Researcher: The target is the TnpV protein from Bacillota: MNNPNSPNLTYREIDGLLYPNLNISNKAKVDQQPLGRYGRMAMSYLRDNHPQRFQILLMQGILMETLHNAEQEALERMEQMTEQLLRLRPMPKTDDTLERTRHLNQIKSTAEELVLNDIVLKPR

The starting binder is an antibody Fv: VH: QVQLVQSGAEVKKPGSSVKVSCKASGGNFRRLRIHWVRQAPGQGLEWMGIIKLRFGRIYYNQRFKGRVTITADESTSTAYMELSSLRSEDTAVYYCARSDPSDTGDEINIVWGQGTLVTVSS VL: DIVMTQTPLSLSVTPGQPASISCRSSQSVENKIGISELHWYLQKPGQSPQLLIYEASNRASGVPDRFSGSGSGTDFTLKISRVEAEDVGVYYCMQSLEYPHTFGQGTKLEIK

The two are predicted to dock like this:
Amino acid sequence: MNNPNSPNLTYREIDGLLYPNLNISNKAKVDQQPLGRYGRMAMSYLRDNHPQRFQILLMQGILMETLHNAEQEALERMEQMTEQLLRLRPMPKTDDTLERTRHLNQIKSTAEELVLNDIVLKPR
Amino acid sequence: QVQLVQSGAEVKKPGSSVKVSCKASGGNFRRLRIHWVRQAPGQGLEWMGIIKLRFGRIYYNQRFKGRVTITADESTSTAYMELSSLRSEDTAVYYCARSDPSDTGDEINIVWGQGTLVTVSS
Amino acid sequence: DIVMTQTPLSLSVTPGQPASISCRSSQSVENKIGISELHWYLQKPGQSPQLLIYEASNRASGVPDRFSGSGSGTDFTLKISRVEAEDVGVYYCMQSLEYPHTFGQGTKLEIK
């Protein structure tokens, strides 16, 4: 029977960011995965704009879980808003691949601005 | 279109737990969002929670105070809802419902299972 | 939690006559892109609920055009232009803007 041992947090560094090494949670596998783009943006925002909160989350051992949750929430909202925006502004009925790509990029850019402001670039 | 088939009716004693299954067929299980909704006899609908399989995220209605556990098994295309510490007021029909982001939006209950009656009696 | 309030709670209608059901939310259910996350369901006797209207005004696939939804913000209406016998059941509004999702109390529609 394994007894979790966490007398002190250890850290690993990825792209200049410190990630805690956690081996005692049902979520340890997810918590150790690298952050995607939105998770990295959330980490940088929190570290740069709310450093005391960043340190509290880090010391409590929940920073990575918090950032992964923010990333997954952002991805969920992106999918939802992209879909809703496409219902309001349907894909142009054309064979021109460039025109269709431009339209989708505009939709995703609009959705991303909202998701960044509402979810990613927020205090935790 | 994805169909939902739920497990059969159950009779339980107060203090015990029940686990209702919801098997999805005819589509991409991982894209689905599976909601759980209950309806007490003669009463309205009450949302219990959701699992978003693609993102591995689960949200619960806090009214159940941690008594609800939602899980899924992708290998069998089956979602589960477990309600613990049962009380007589938990007697209800329990529904699963799925939404698919490509249909009408990711939070809308589009297709419902047939319901599972859970009776809690002493 | 967003509270959804339906009126009336019961409705008895002569076949062929119109019906109207109101749903009011305790706060706006409009998302940041202007879509109302407000939906209507019908539960026929002995059946599971079925979607009628999504995002306030869009009819679900297979729903007759005698059903229409309207409204914005906090005030929404479901209308049936000519009630038929198959429309009997309980109608629910539901918001999906925030967790927990919440339903109105239901409006029971009966035929006189």
């Amino acid at each position: 029977m394994n007894n979790p041992n966490s007398p002190n947090l250890t850290y690993r560094e990825i792209d200049g960011l410190l990630y805690p090494n956690l081996n005692i949670s049902n979520k340890a596998k997810v918590d150790q995965q690298p952050l995607g783009r939105y998770g990295r943006m959330a980490m940088s925002y929190l570290r740069d704009n709310h450093p005391q909160r960043f340190q509290i989350l880090l010391m409590q051992g929940i920073l990575m879980e918090t950032l992964h949750n923010a990333e997954q929430e952002a991805l969920e909202r992106m999918e939802q808003m992209t879909e809703q925006l496409l219902r309001l502004r349907p894909m142009p009925k054309t064979d021109d691949t460039l025109e269709r790509t431009r339209h989708l990029n505009q939709i995703k850019s609009t959705a991303e601005e909202l998701v960044l402001n509402d979810i990613v670039l927020k205090p935790r | 279109q994805v169909q939902l088939v739920q497990s059969g009716a159950e009779v339980k004693k107060p203090g015990s737990s029940v686990k209702v299954s919801c098997k999805a067929s005819g589509g991409n299980f991982r894209r689905l969002r599976i909601h759980w909704v209950r309806q007490a006899p003669g009463q309205g609908l009450e949302w219990m929670g959701i699992i978003k399989l693609r993102f591995g995220r689960i949200y619960y209605n806090q009214r159940f105070k941690g008594r609800v556990t939602i899980t899924a098994d992708e290998s069998t295309s089956t979602a589960y809802m477990e309600l613990s510490s049962l009380r007589s007021e938990d007697t209800a029909v329990y529904y699963c419902a799925r939404s698919d982001p490509s249909d009408t939006g990711d939070e809308i209950n589009i297709v419902w299972g047939q319901g599972t009656l859970v009776t809690v009696s002493s | 939690d967003i509270v959804m309030t339906q009126t009336p709670l019961s409705l008895s209608v002569t076949p062929g006559q119109p019906a109207s059901i109101s749903c009011r939310s305790s706060q706006s259910v409009e998302n940041k892109i202007g879509i109302s996350e407000l939906h209507w369901y019908l539960q026929k006797p002995g059946q599971s609920p079925q979607l009628l209207i999504y995002e306030a005004s869009n009819r679900a696939s297979g729903v007759p055009d005698r059903f229409s939804g309207s409204g914005s913000g906090t005030d929404f209406t479901l209308k049936i232009s000519r009630v038929e016998a198959e429309d009997v059941g309980v109608y629910y509004c539901m918001q999906s803007l925030e967790y927990p999702h919440t339903f109105g109390q239901g409006t029971k529609l009966e035929i006189k």

Where do they meet?

Modeller: On a mostly helical surface. The heavy chain surrounds the target's acidic E76 and E79 with basic and aromatic side chains, while the light chain covers target Q80, Q84, L85, R87 and L88 and reaches D118. Numbering runs sequentially along each chain, without an antibody scheme. All structures and binding outcomes here are predictions, with no measurements behind them.

Researcher: Each round is compared with the incumbent, the best design so far. What do heavy-chain P101S and D106E do?

Modeller: Predicted binding is improved, and both enter the incumbent. In CDR-H3, serine keeps proline's packing against target E79 and adds a hydrogen bond to it. The binder shifts, and residue 106 goes from grazing target E76, Q80 and E83 to grazing R87. Moving an acid away from other acids may help, but neither edit is tested alone.

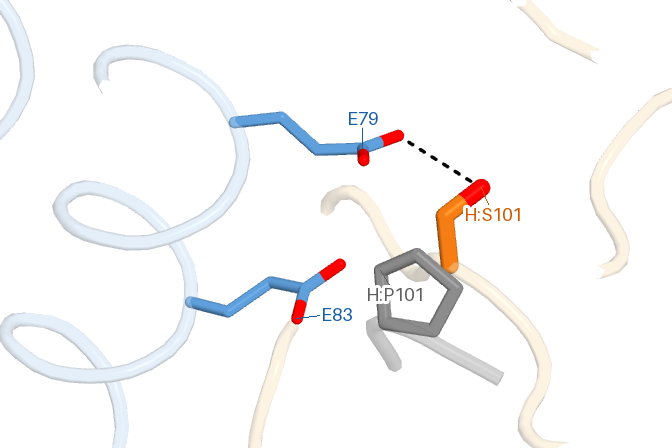
Heavy-chain P101S near target E79 and E83, with the old binder overlaid on the new pose, the old side chain gray, the new orange and target residues blue. Only one of the repeated predictions is pictured each time, with dashes for its possible hydrogen bonds; the text follows the consensus of the predictions, so the two can differ.

Researcher: What about heavy-chain F55K and Y59W?

Modeller: The pair is predicted to be severely damaging. In the incumbent's CDR-H2, F55 lies against target L75, E76 and E79, and Y59 hydrogen-bonds to E76. The variant cannot be placed reliably, so its contacts are unknown.

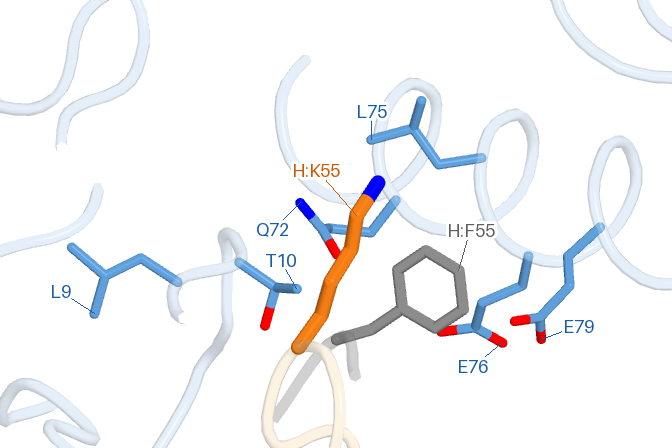
Heavy-chain F55K overlaid on the earlier pose, near target L75, E76 and E79.

Researcher: And heavy-chain F55L alone?

Modeller: It is less likely to bind, by the model. Leucine still meets target L75 and E76 but misses E79, and light-chain E55 loses its hydrogen bond to target Q84. Hydrophobicity alone seems insufficient; the ring's breadth probably matters.

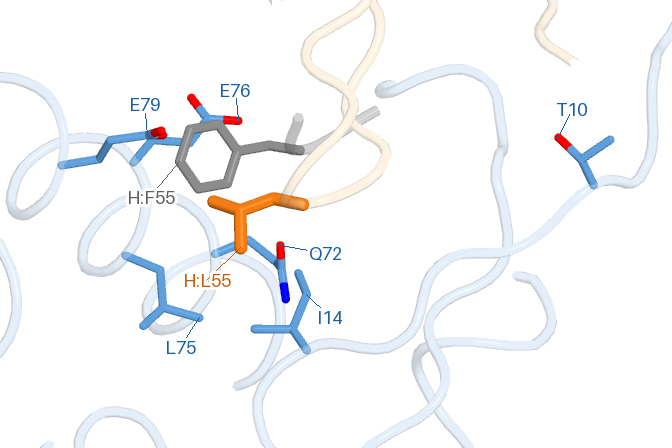
Heavy-chain F55L beside target L75, E76 and E79.

Researcher: How do heavy-chain R54K and E106D fare?

Modeller: Predicted binding is reduced. Lysine preserves the CDR-H2 salt bridge to target E79, but aspartate sits near target E83, where like charges may repel. The binder moves, and heavy-chain S101 loses its hold on E79. Either edit could be responsible.

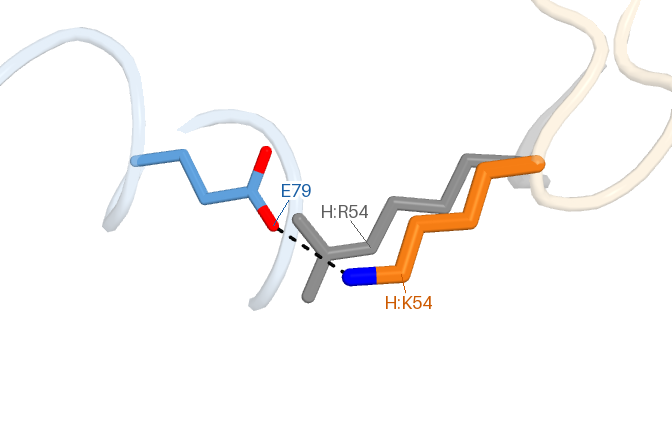
Heavy-chain R54K and target E79, with the old binder overlaid on the new pose.

Researcher: What happens with heavy-chain R54N?

Modeller: This edit is predicted to be damaging. The salt bridge to target E79 becomes a hydrogen bond, and in the shifted complex heavy-chain S101 and S102 lose their bonds to target E79 and E83, respectively. A short, neutral amide appears a poor substitute for arginine's reach and charge.

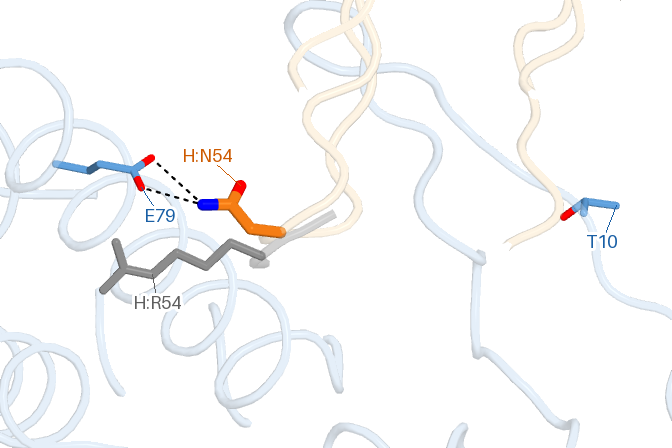
Heavy-chain R54N with target T10 and E79.

Researcher: And heavy-chain F55T?

Modeller: The model makes binding less likely. Threonine hydrogen-bonds to target E76 and rests against it, but the binder shifts and this position no longer covers L75 or E79. The polar bond apparently cannot repay the lost surface.

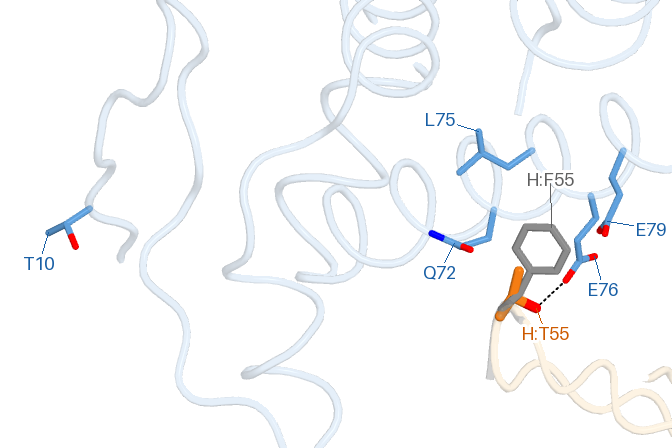
Heavy-chain F55T near target L75, E76 and E79.

Researcher: Suppose heavy-chain R54E and F55N come with light-chain N31Q and I35Y.

Modeller: Predicted binding is sharply reduced, and no dependable arrangement emerges. The original heavy-chain residues both engage target E79, while the CDR-L1 pair engages Q84. Glutamate facing E79 could be repulsive, but the blame cannot be divided among these edits.

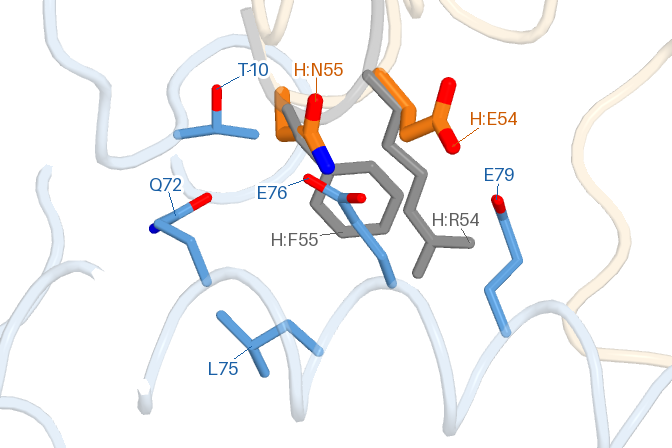
Heavy-chain F55N and R54E overlaid on the earlier pose, near target L75, E76 and E79.

Researcher: What does heavy-chain E106Q do?

Modeller: It is predicted to be tolerated, with essentially no change, so the incumbent keeps glutamate. Although the binder shifts, either side chain only brushes target R87. That suggests the negative charge here contributes little.

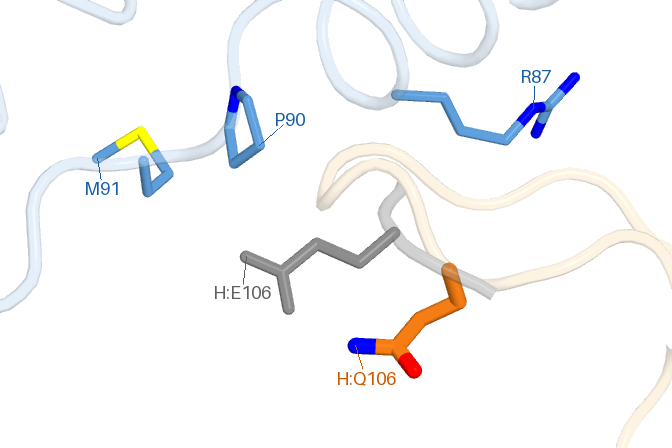
Heavy-chain E106Q with target R87, P90 and M91.

Researcher: How about heavy-chain R54F?

Modeller: Predicted binding is reduced. Phenylalanine finds no lasting partner in place of arginine's salt bridge to target E79. As the binder resettles, heavy-chain R31 replaces R33 at that acid and heavy-chain S101 gains contact with target E83, but packing against target Q72 and E76 is diminished. The rearrangement seems not to compensate.

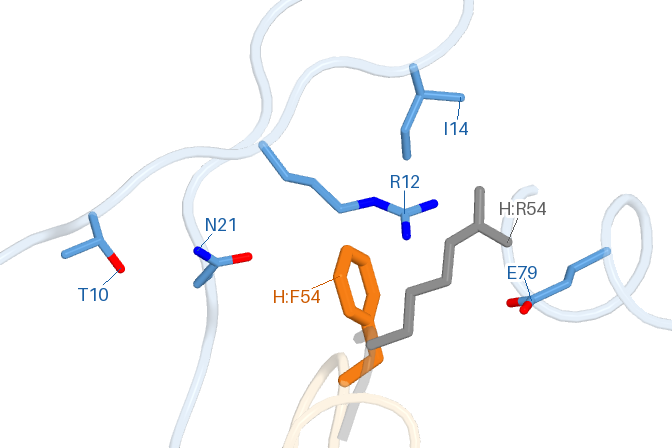
Heavy-chain R54F among target T10, R12, I14, N21 and E79.

Researcher: And heavy-chain I108V?

Modeller: Valine is predicted to be advantageous and joins the incumbent. This CDR-H3 position rests against target R87 before and after. A side chain one carbon smaller may let the loop settle better, and the binder does shift, but the contacts do not explain the gain.

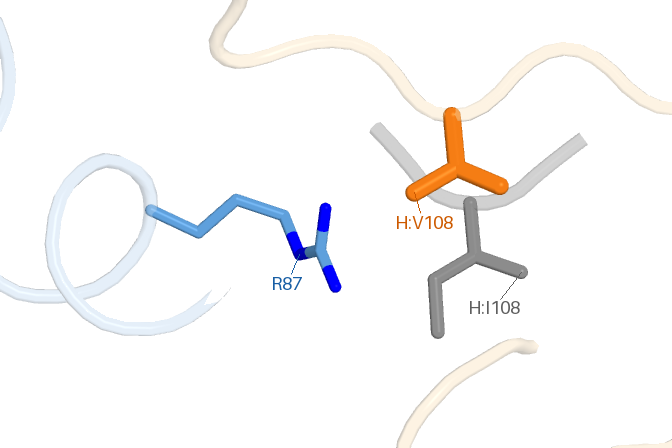
Heavy-chain I108V beside target R87.

Researcher: This round combines heavy-chain G56N, I58T and E107P with light-chain I35V. What follows?

Modeller: Binding becomes more likely, by the model, and all four are carried forward. Heavy-chain residue 56 gives up a faint touch on target Y11 and P20, residue 58 has no stable contact either way, and P107 now skims target R87. Light-chain V35 retains target Q84 but releases L88, while the shifted heavy-chain R57 loses its packing against target E76. Proline might stiffen CDR-H3, though the contacts offer no clear explanation and no edit is isolated.

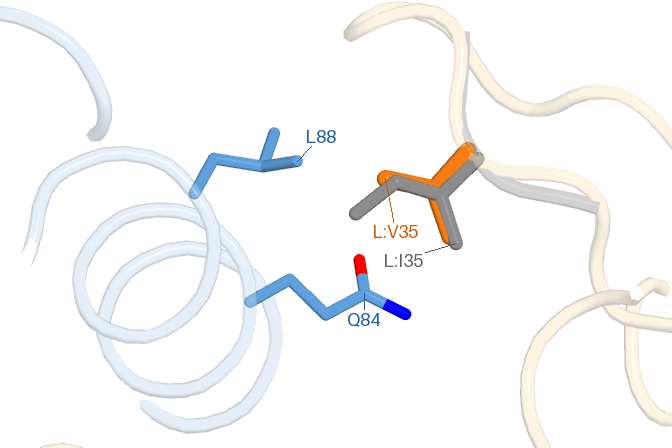
Light-chain I35V with target Q84 and L88.

Researcher: What of heavy-chain F55R, Y59N and S102R, plus light-chain E55D?

Modeller: Together they are predicted to be highly damaging. Heavy-chain R55 gains a salt bridge to target E79, but N59 lets go of target E76, and R102 lacks serine's backbone hydrogen bond to target E83. Heavy-chain R33 also loses its bridge to E79. The shorter light-chain D55 still pairs with target R87 but no longer bonds to Q84. The new charge pair seems to be outweighed by the losses around it.

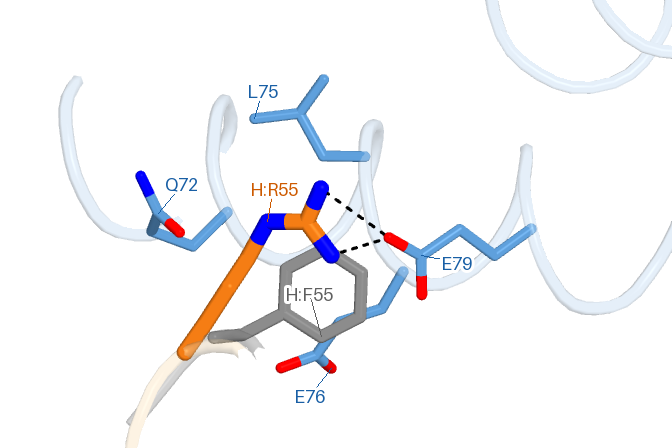
Heavy-chain F55R near target L75, E76 and E79.

Researcher: And heavy-chain Y59H with light-chain E37L?

Modeller: That design is far less likely to bind, by the model. Histidine loses tyrosine's hydrogen bond to target E76, and leucine's nonpolar side chain cannot reproduce the CDR-L1 glutamate's bonds to target Q80 and Q84. Light-chain V35 and E55 lose their contacts with Q84 too. Disrupting polar contacts on both chains plausibly accounts for the drop.

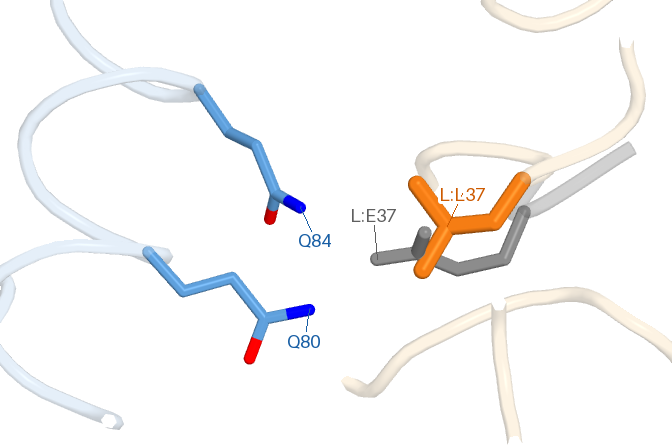
Light-chain E37L with target Q80 and Q84.

Researcher: Take heavy-chain R54S, Y59A and P107N with light-chain K32F.

Modeller: Predicted binding is greatly reduced. The edited heavy-chain positions lose touch with target E79, E76 and R87, respectively. Light-chain F32 trades a salt bridge to target D118 for packing against M81 and L114 and a backbone hydrogen bond to Q84. The binder moves, bringing heavy-chain K52 and R57 to target E79 but pulling heavy-chain F55 off target L75 and E76. Fresh contacts can evidently accompany a poorer overall fit.

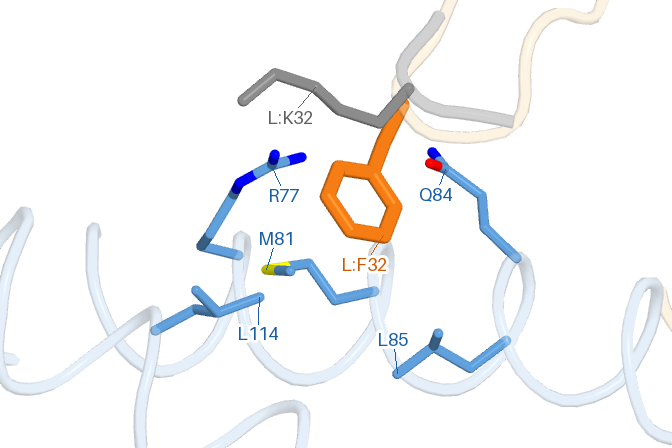
Light-chain K32F near target M81, Q84 and L114, with the old binder overlaid on the new pose.

Researcher: How do heavy-chain R54K, F55Y and V108L do with light-chain I33L?

Modeller: The set is predicted to be damaging. On the heavy chain, K54 keeps the bridge to target E79, and Y55 keeps the ring's packing while adding hydrogen bonds to target E79 and the L75 backbone. Heavy-chain L108, however, only grazes target R87, and light-chain L33 exchanges target Q84 for L114. Those losses may matter, but tyrosine's own effect remains unresolved.

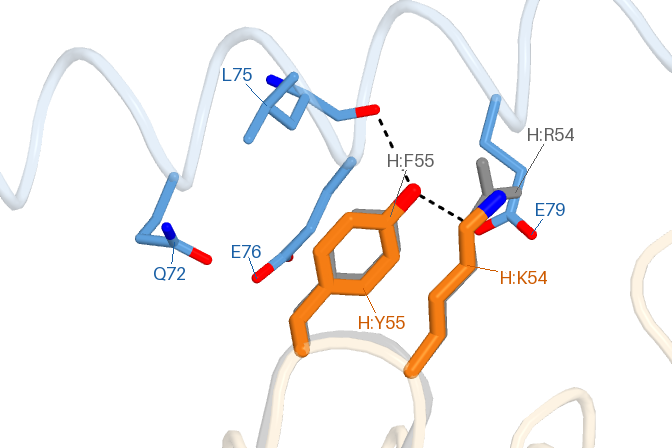
Heavy-chain F55Y and R54K beside target L75, E76 and E79.

Researcher: What about heavy-chain Y59L and S101I with light-chain E37K and Y54A?

Modeller: By the model, binding is much less likely, and there is no trustworthy placement to inspect. The first three edits replace side chains that hydrogen-bond to target E76, E79, Q80 and Q84, a possible cause. Light-chain Y54, in the framework, has only a glancing contact with target R87 to lose.

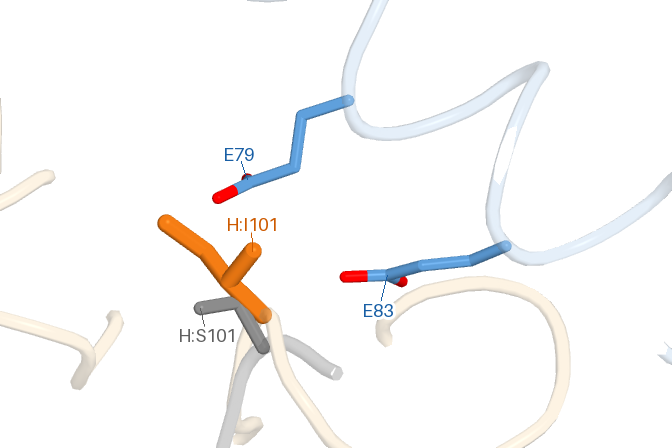
Heavy-chain S101I overlaid on the earlier pose, near target E79 and E83.

Researcher: And heavy-chain K52H with F55H?

Modeller: Predicted binding is steeply reduced. In CDR-H2, H52 has no stable partner where lysine formed a salt bridge with target E76, and H55 leaves target L75, E76 and E79 for E83. The shift also separates heavy-chain V108 from target R87. Histidine, mostly neutral yet polar, probably supplies neither lysine's charge nor phenylalanine's nonpolar face.

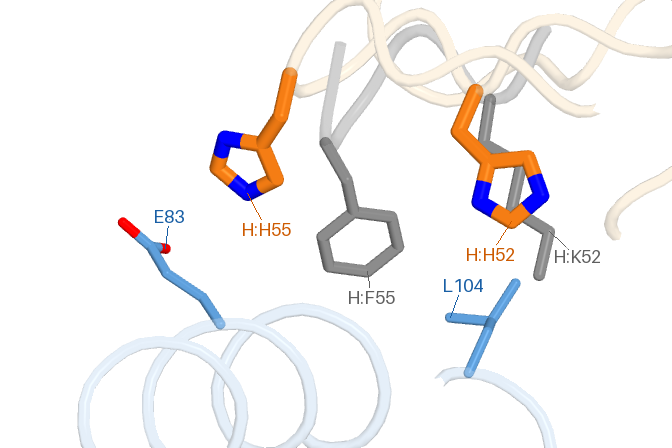
Heavy-chain F55H and K52H with target E83 and L104, the old binder overlaid on the new pose.

Researcher: Which design comes out best overall?

Modeller: The incumbent carrying heavy-chain G56N, I58T, P101S, D106E, E107P and I108V with light-chain I35V. Its predicted binding is greatly improved over the start, and its interface is modelled with confidence.

Its sequence is: VH: QVQLVQSGAEVKKPGSSVKVSCKASGGNFRRLRIHWVRQAPGQGLEWMGIIKLRFNRTYYNQRFKGRVTITADESTSTAYMELSSLRSEDTAVYYCARSDSSDTGEPVNIVWGQGTLVTVSS VL: DIVMTQTPLSLSVTPGQPASISCRSSQSVENKIGVSELHWYLQKPGQSPQLLIYEASNRASGVPDRFSGSGSGTDFTLKISRVEAEDVGVYYCMQSLEYPHTFGQGTKLEIK

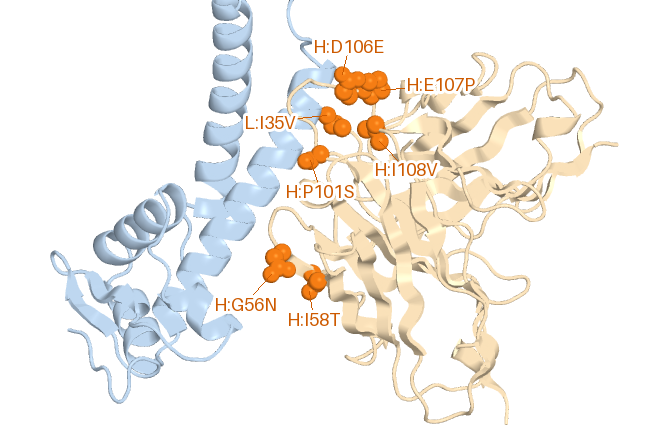
The final complex, with the target pale blue, the binder pale orange and side chains that differ from the start as orange spheres.

Researcher: So what does this target want from a binder?

Modeller: The predictions favor long, positive side chains facing its acids: heavy-chain K52 and R57 at target E76, heavy-chain R54 at E79, and heavy-chain R33 at E79 and E83. They favor a broad aromatic ring at heavy-chain 55, across target L75, E76 and E79. Single edits support R54 and F55 most directly. Combined edits suggest keeping the hydrogen bonds from heavy-chain Y59, S101 and the S102 backbone to target E76, E79 and E83, respectively. Against target R87, compact valine is preferred at heavy-chain 108.

The favored design also surrounds target Q84 with polar light-chain N31, E37 and E55 and nonpolar light-chain I33 and V35. Light-chain E55 and K32 supply opposite charges to target R87 and D118, though no light-chain edit is tested alone.

The predictions argue against removing the charge at heavy-chain 54, shrinking heavy-chain 55, or stripping hydrogen-bonding groups from heavy-chain 59 and light-chain 37. They favor keeping that core and making modest adjustments around it, especially in CDR-H3.